Substitutions in a nanobody against SPH13

The starting design is a 120-residue nanobody with no dependable predicted position on its target, S-protein homolog 13 (SPH13) from Arabidopsis thaliana. All structures and outcomes here are computed, and none has been measured in an experiment.

The target: GRLELKNEISGVASVRKAKLAVRCWSNEDDLGWNMLKPKQSRIWKFTTMNMWPFQKTEFRCQFRSGFGTTNEDVVTVFSVKDGFRKQCGVGGDECFWVAKRDGFYLRRIVKDGGGDSRKKYVDVLKSKWVWKW

The starting nanobody: QVQLQESGGGLVQAGGSLRLSCAASGFTFEDYAMGWYRQAPGKEREFVASFSWLGSTYYADSVKGRFTISRDNAKNTVYLQMNSLKPEDTAVYYCARLKMDSTDWTYDYWGQGTQVTVSS

Here is the predicted structure of the unmutated complex.
């Protein structure tokens, strides 16, 4: 499986002020807090094996931006559950998330009838930033 | 060494205006979010207004349209312009600095507070 988080926060005067703090964890691993500069991505690759007998892979994250946090304090960004996997794209094994000035988005690949499939995606708003402090 | 010093509180009649100031020292002022909170007797401290370190402004619904937060980076000062004051605005008003880094998102310094009293 593959999880990508990209910081696309823009339209601000200072690059240092457009940083995104993110902390993600799974059942087995806490990936810790990471700072993403504008246009920077973090990519995690992992095995999504269902071992014995009901092993489930799930990644959850917390976010902090200069505009606040997500409406839910903890956001599920990857899960092997069928209802979630269908949202992330082909096969449901790869999920791509994008932080923008106004909120946090899931990037979904839409059907592509042409050569460059990278051009054909839709960003779906998951949560506006909410000032909670 | 960080200091936040509020001023400008006082007694004012309903419908009047006040401007609160918070002089900040001991840190790089423009790199922090700053906010105003208030606490009326017998109530919990409540959010009034803030500006983010990105320069966006936020207001509680109860003050939106009447209060304006601003800053002057040259003077290291945060202001709260309060117009159309109501008796319900009576409280001690606090200036606070929001720490926002990779591990800690808390208000780490608070001013002493300034009393605002709005008479009917």
């Amino acid at each position: 499986g593959r999880l990508e988080l990209k910081n696309e926060i823009s339209g601000v005067a200072s690059v240092r002020k457009a940083k995104l703090a993110v902390r993600c964890w799974s059942n087995e691993d806490d990936l810790g807090w990471n700072m993403l500069k504008p246009k920077q991505s973090r990519i995690w690759k992992f095995t999504t094996m269902n071992m014995w007998p009901f092993q489930k892979t799930e990644f959850r994250c917390q976010f902090r931006s200069g505009f606040g946090t997500t409406n839910e304090d903890v956001v599920t960004v990857f899960s092997v559950k069928d209802g979630f996997r269908k949202q992330c794209g082909v096969g449901g094994d790869e999920c791509f998330w994008v932080a923008k000035r106004d909120g946090f988005y899931l990037r979904r690949i839409v059907k592509d009838g042409g050569g460059d499939s990278r051009k054909k995606y839709v960003d779906v708003l998951k949560s506006k930033w909410v000032w909670k402090w | 060494q960080v200091q936040l010093q509020e001023s400008g509180g006082g007694l004012v009649q309903a419908g009047g205006s006040l401007r609160l100031s918070c002089a900040a020292s001991g840190f790089t002022f423009e790199d922090y979010a700053m906010g105003w909170y208030r606490q009326a007797p017998g109530k919990e401290r409540e959010f009034v207004a803030s500006f983010s370190w990105l320069g966006s402004t936020y207001y509680a619904d109860s003050v939106k349209g009447r209060f304006t937060i601003s800053r002057d980076n040259a003077k290291n000062t945060v202001y709260l312009q309060m117009n159309s004051l109501k008796p319900e605005d009576t409280a001690v008003y606090y200036c606070a600095r929001l720490k926002m880094d990779s591990t800690d998102w808390t208000y780490d310094y608070w001013g002493q507070g300034t009393q605002v009293t709005v008479s009917s």

Residues are numbered sequentially along each chain, not by an antibody scheme. Each step alters the baseline, the best design so far, in its binding loops, CDR1 to CDR3.

1. Nanobody W105, in CDR3, has no contacts we can trust. Does W to Y at position 105 weaken predicted binding? Yes, it does. The variant also lacks a reliable placement, so contacts cannot explain why the smaller ring fares worse. W105 stays.

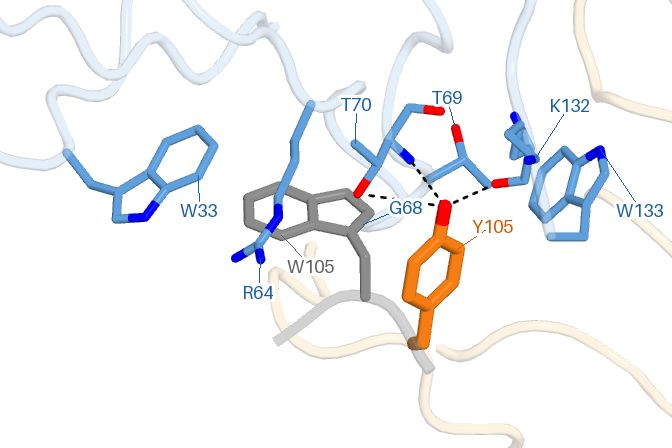
W to Y at position 105, with the old side chain gray, the new one orange, and target W33, R64, G68, T69, T70, K132 and W133 blue. Dashes in these pictures mark polar contacts in a single prediction; the text follows the consensus of the predictions, so the two can differ.

2. Nanobody E30, in CDR1, likewise has no clear partner. Do E to S at position 30 and W to R at position 105 make a better predicted binder? No, a poorer one. The placement is still uncertain, and neither substitution can be blamed alone. The baseline stands.

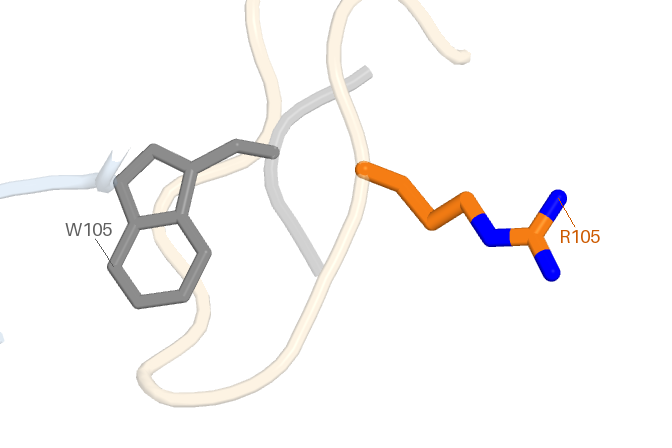
W to R at position 105, with the old nanobody overlaid on the new pose and no target residue close enough to draw.

3. Two CDR2 serines are also without settled contacts. Are S to L at position 50 and S to Y at position 52 likely to hurt the modelled interaction? Yes, they are predicted to hurt it. Both add bulk, but no trustworthy structure shows whether that is the cause. The serines stay.

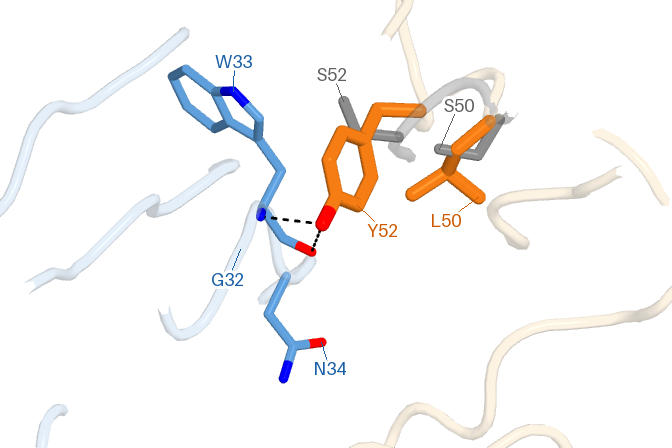
S to Y at position 52 and S to L at position 50 near target G32, W33 and N34, with the old nanobody overlaid on the new pose.

4. Nanobody K99, in CDR3, has no more definite a partner than E30. Would one expect weaker binding from E to D at position 30 with K to E at position 99? No, better binding is expected. The nanobody now takes a defined position: its E99 forms a salt bridge with target R16, and its D30 backbone hydrogen-bonds to target K17. Reversing a positive charge beside these basic residues plausibly turns repulsion into attraction, though the pair shares the credit. Both substitutions enter the baseline.

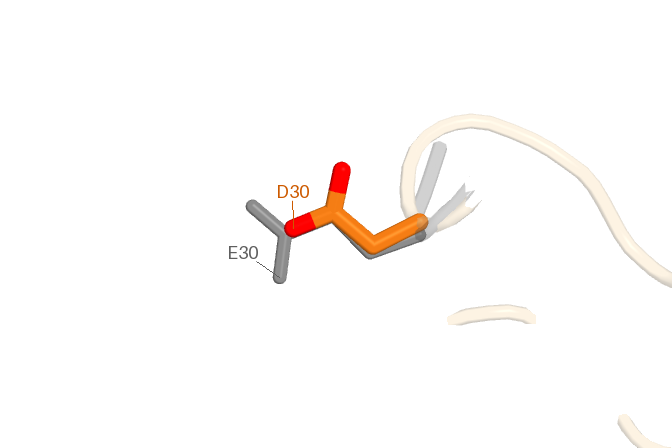
E to D at position 30, with the old nanobody overlaid on the new pose and no target residue close enough to draw.

5. In CDR1, D31 forms salt bridges with target R16 and K17 and rests against the latter. True or false: D to P at position 31 favors predicted binding? False, it strongly disfavors it. The nanobody loses its defined position. Proline removes the charge and restricts the backbone, and either effect could be responsible. D31 stays.

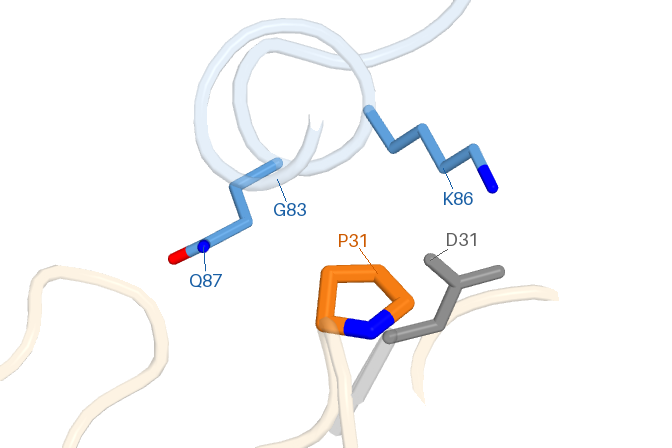
D to P at position 31 near target G83, K86 and Q87, with the old nanobody overlaid on the new pose.

6. The nanobody's D30 backbone bonds to target K17, while L98 in CDR3 lies against target W131 and W133. Would D to E at position 30 with L to D at position 98 make predicted binding weaker or stronger? Much weaker, most likely. No reliable placement remains, perhaps because burying a charge against tryptophan rings is costly, although position 30 may contribute. Neither substitution is kept.

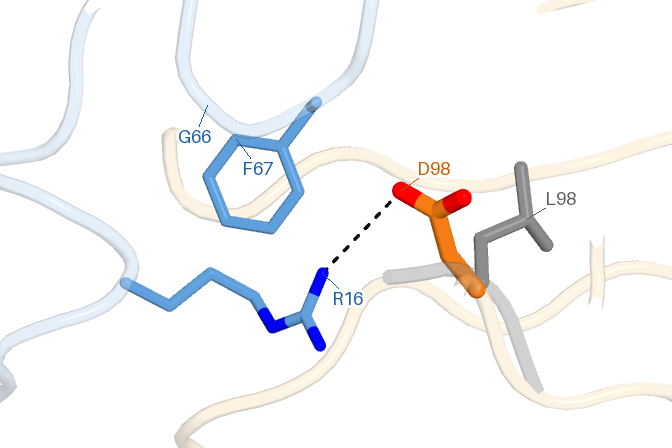
L to D at position 98 near target R16, G66 and F67, with the old nanobody overlaid on the new pose.

7. Nanobody D30 and D31 both contact target K17, and D31 also pairs with target R16. Do D to E at position 30 and D to N at position 31 weaken predicted binding? Yes, greatly. The placement becomes uncertain. Asparagine resembles aspartate in shape but cannot form salt bridges, which suggests the charge matters, without excluding an effect at position 30. The baseline holds.

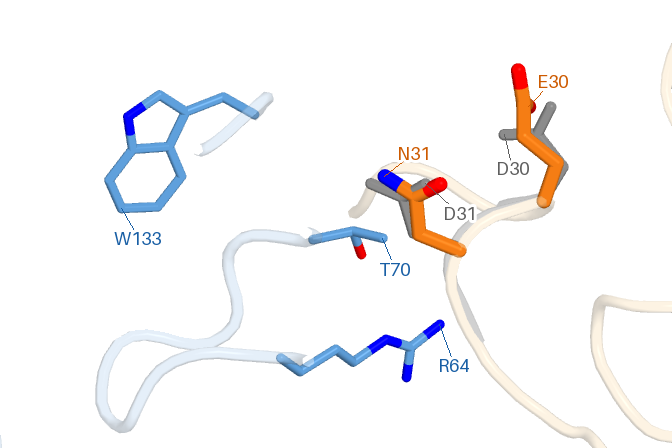
D to N at position 31 and D to E at position 30 near target R64, T70 and W133, with the old nanobody overlaid on the new pose.

8. In CDR2, W53 touches target V12, K17, G66 and F67 and hydrogen-bonds to that glycine's backbone, while nanobody D30 bonds to target K17. Do D to E at position 30 and W to K at position 53 give a better predicted binder? No, a far poorer one, with no clear position on the target. Lysine gives up a broad ring and may repel target K17, but the two substitutions cannot be separated. Both are dropped.

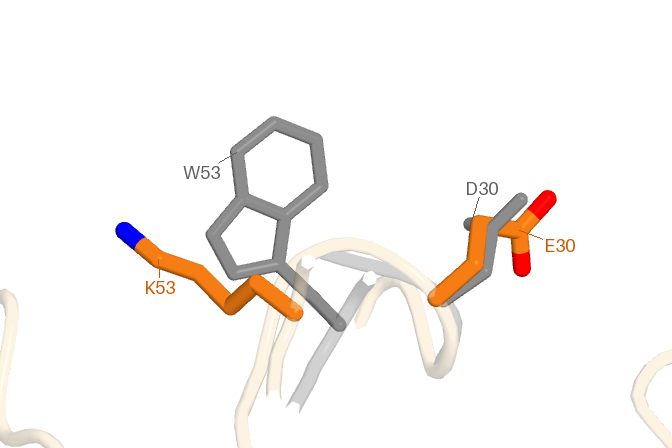
W to K at position 53 and D to E at position 30, with the old nanobody overlaid on the new pose and no target residue close enough to draw.

9. In CDR3, M100 sits against target R64 and S65. Is M to F at position 100 likely to hurt the modelled interaction? No, it is predicted to help greatly. F100 keeps both partners and also reaches target K19 and G66. Nanobody D104 now touches target R64, while D30 loses its bond to target K17. The flat, rigid ring probably fills this site better than flexible methionine. F100 joins the baseline.

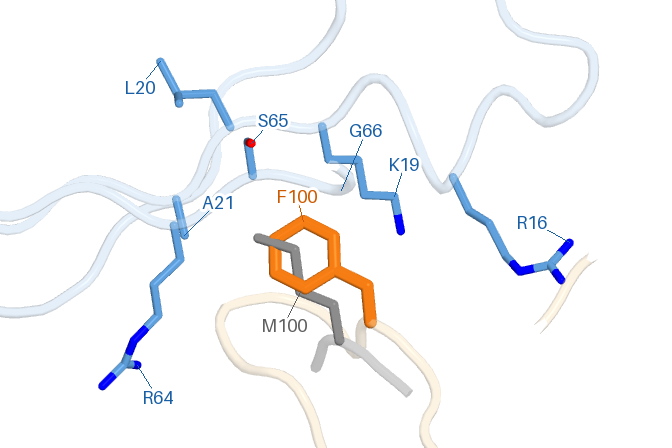
M to F at position 100 among target R16, K19, L20, A21, R64, S65 and G66.

10. In CDR2, F51 only grazes target W131, while W53 lies against target K17 and F67 and bonds to the target's G66 backbone. Would one expect weaker binding from F to M at position 51 with W to Q at position 53? Yes, weaker binding is expected. Q53 keeps the hydrogen bond and target F67 but loses target K17. Among other shifts, nanobody F100 loses target K19. The missing tryptophan ring is a plausible cause, though position 51 changes too. Neither substitution stays.

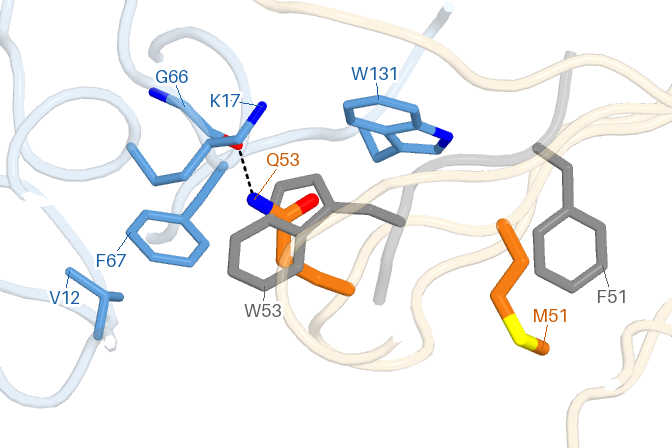
W to Q at position 53 and F to M at position 51, with target V12, K17, G66, F67 and W131.

11. Nanobody L98 now rests on target W133. True or false: L to V at position 98 favors predicted binding? False, the prediction is far worse. The nanobody no longer has a dependable placement. Valine is hydrophobic too, but it is shorter and branches nearer the backbone, so leucine's reach and shape seem to matter. L98 stays.

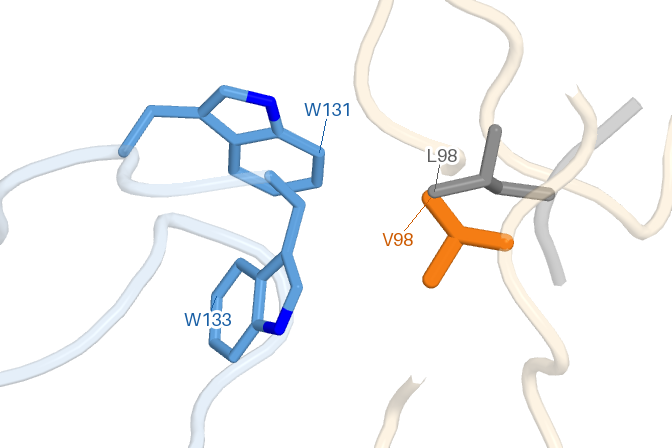
L to V at position 98, with target W131 and W133.

12. Nanobody S50 hydrogen-bonds to target W131 and the backbone of target W133. In CDR3, T103 touches target A21 and W33, and its backbone bonds to target R64. Would S to M at position 50 with T to M at position 103 make predicted binding weaker or stronger? Much weaker, most likely. The nanobody shifts, leaving M50 against target W131 and M103 against target W33, N34 and M35. The hydrogen bonds at both positions vanish, as do contacts from nanobody A33 and F47 to target W131 and W133, respectively. These losses apparently outweigh the salt bridges that nanobody D31 regains. The baseline stands.

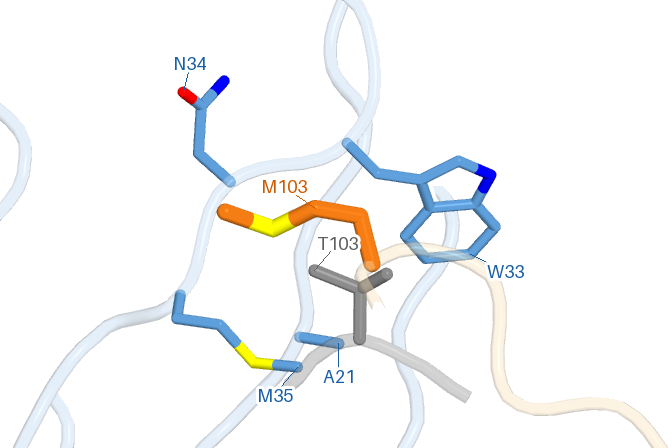
T to M at position 103, with target A21, W33, N34 and M35.

13. Nanobody D31 currently bonds to target K17 through its backbone, and F51 brushes target W131. Do D to E at position 31 and F to I at position 51 weaken predicted binding? No, it is about unchanged. E31 forms a salt bridge with target R16 and touches target K17, while I51 stays peripheral. Either acid seems acceptable here, but neither substitution is carried forward.

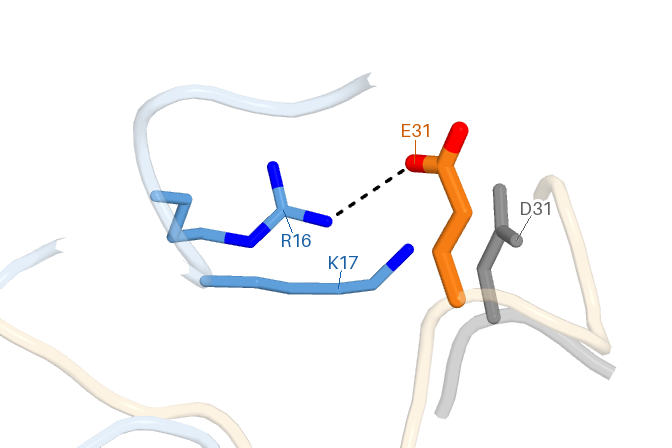
D to E at position 31, with target R16 and K17.

14. In CDR2, L54 leans on target F67, while F51 hardly reaches target W131. Do F to I at position 51 and L to E at position 54 make a better predicted binder? Yes, slightly. Each keeps its predecessor's contact. Nanobody D31 trades its backbone bond to target K17 for a salt bridge, W53 gains target G66, and Y58 gains target W131. Extra negative charge may suit this basic surface, but the local contacts do not explain the gain. Both substitutions are kept.

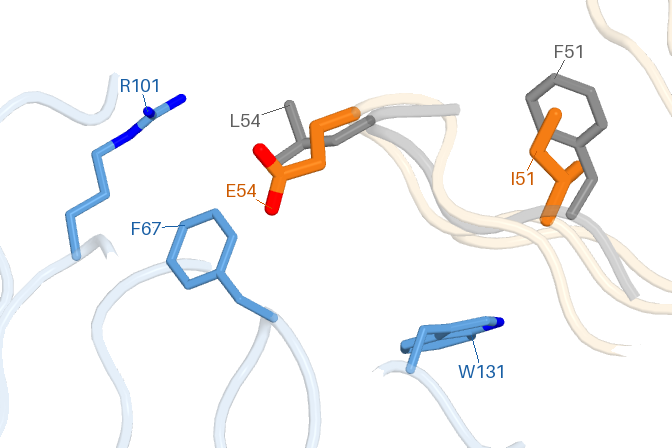
L to E at position 54 and F to I at position 51, with target F67, R101 and W131.

The best design overall carries D30, I51, E54, E99 and F100. It is predicted to bind far better than the start, with moderate confidence in the modelled interface.

Its sequence: QVQLQESGGGLVQAGGSLRLSCAASGFTFDDYAMGWYRQAPGKEREFVASISWEGSTYYADSVKGRFTISRDNAKNTVYLQMNSLKPEDTAVYYCARLEFDSTDWTYDYWGQGTQVTVSS

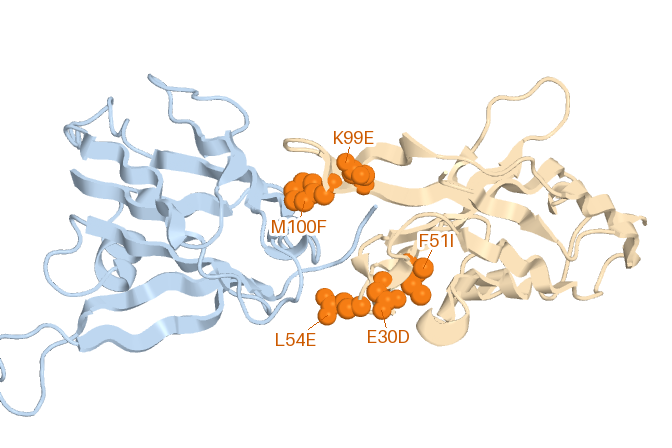
The whole final complex, with the target pale blue, the nanobody pale orange, and side chains that differ from the start as orange spheres.

Against SPH13, the predictions favor acidic side chains facing target R16 and K17, supplied by nanobody E99 and D31. Nanobody D104 similarly pairs with target R64.

They also favor aromatic rings around the target stretch from R64 to F67, supplied by nanobody W53, F100 and W105. At target W131 and W133, they favor leucine at position 98, surrounded by further packing from nanobody F47, Y58 and W105. Small polar residues appear to suit positions 50 and 103, although these change only together. Position 51 seems more forgiving.

The predictions argue against proline at position 31, a shorter or charged residue at 98, and tyrosine at 105. With less certainty, because the evidence comes from paired substitutions, they also disfavor glutamate at 30, a neutral amide at 31, lysine at 99, losing the ring at 53, and added bulk at 50, 52 or 103.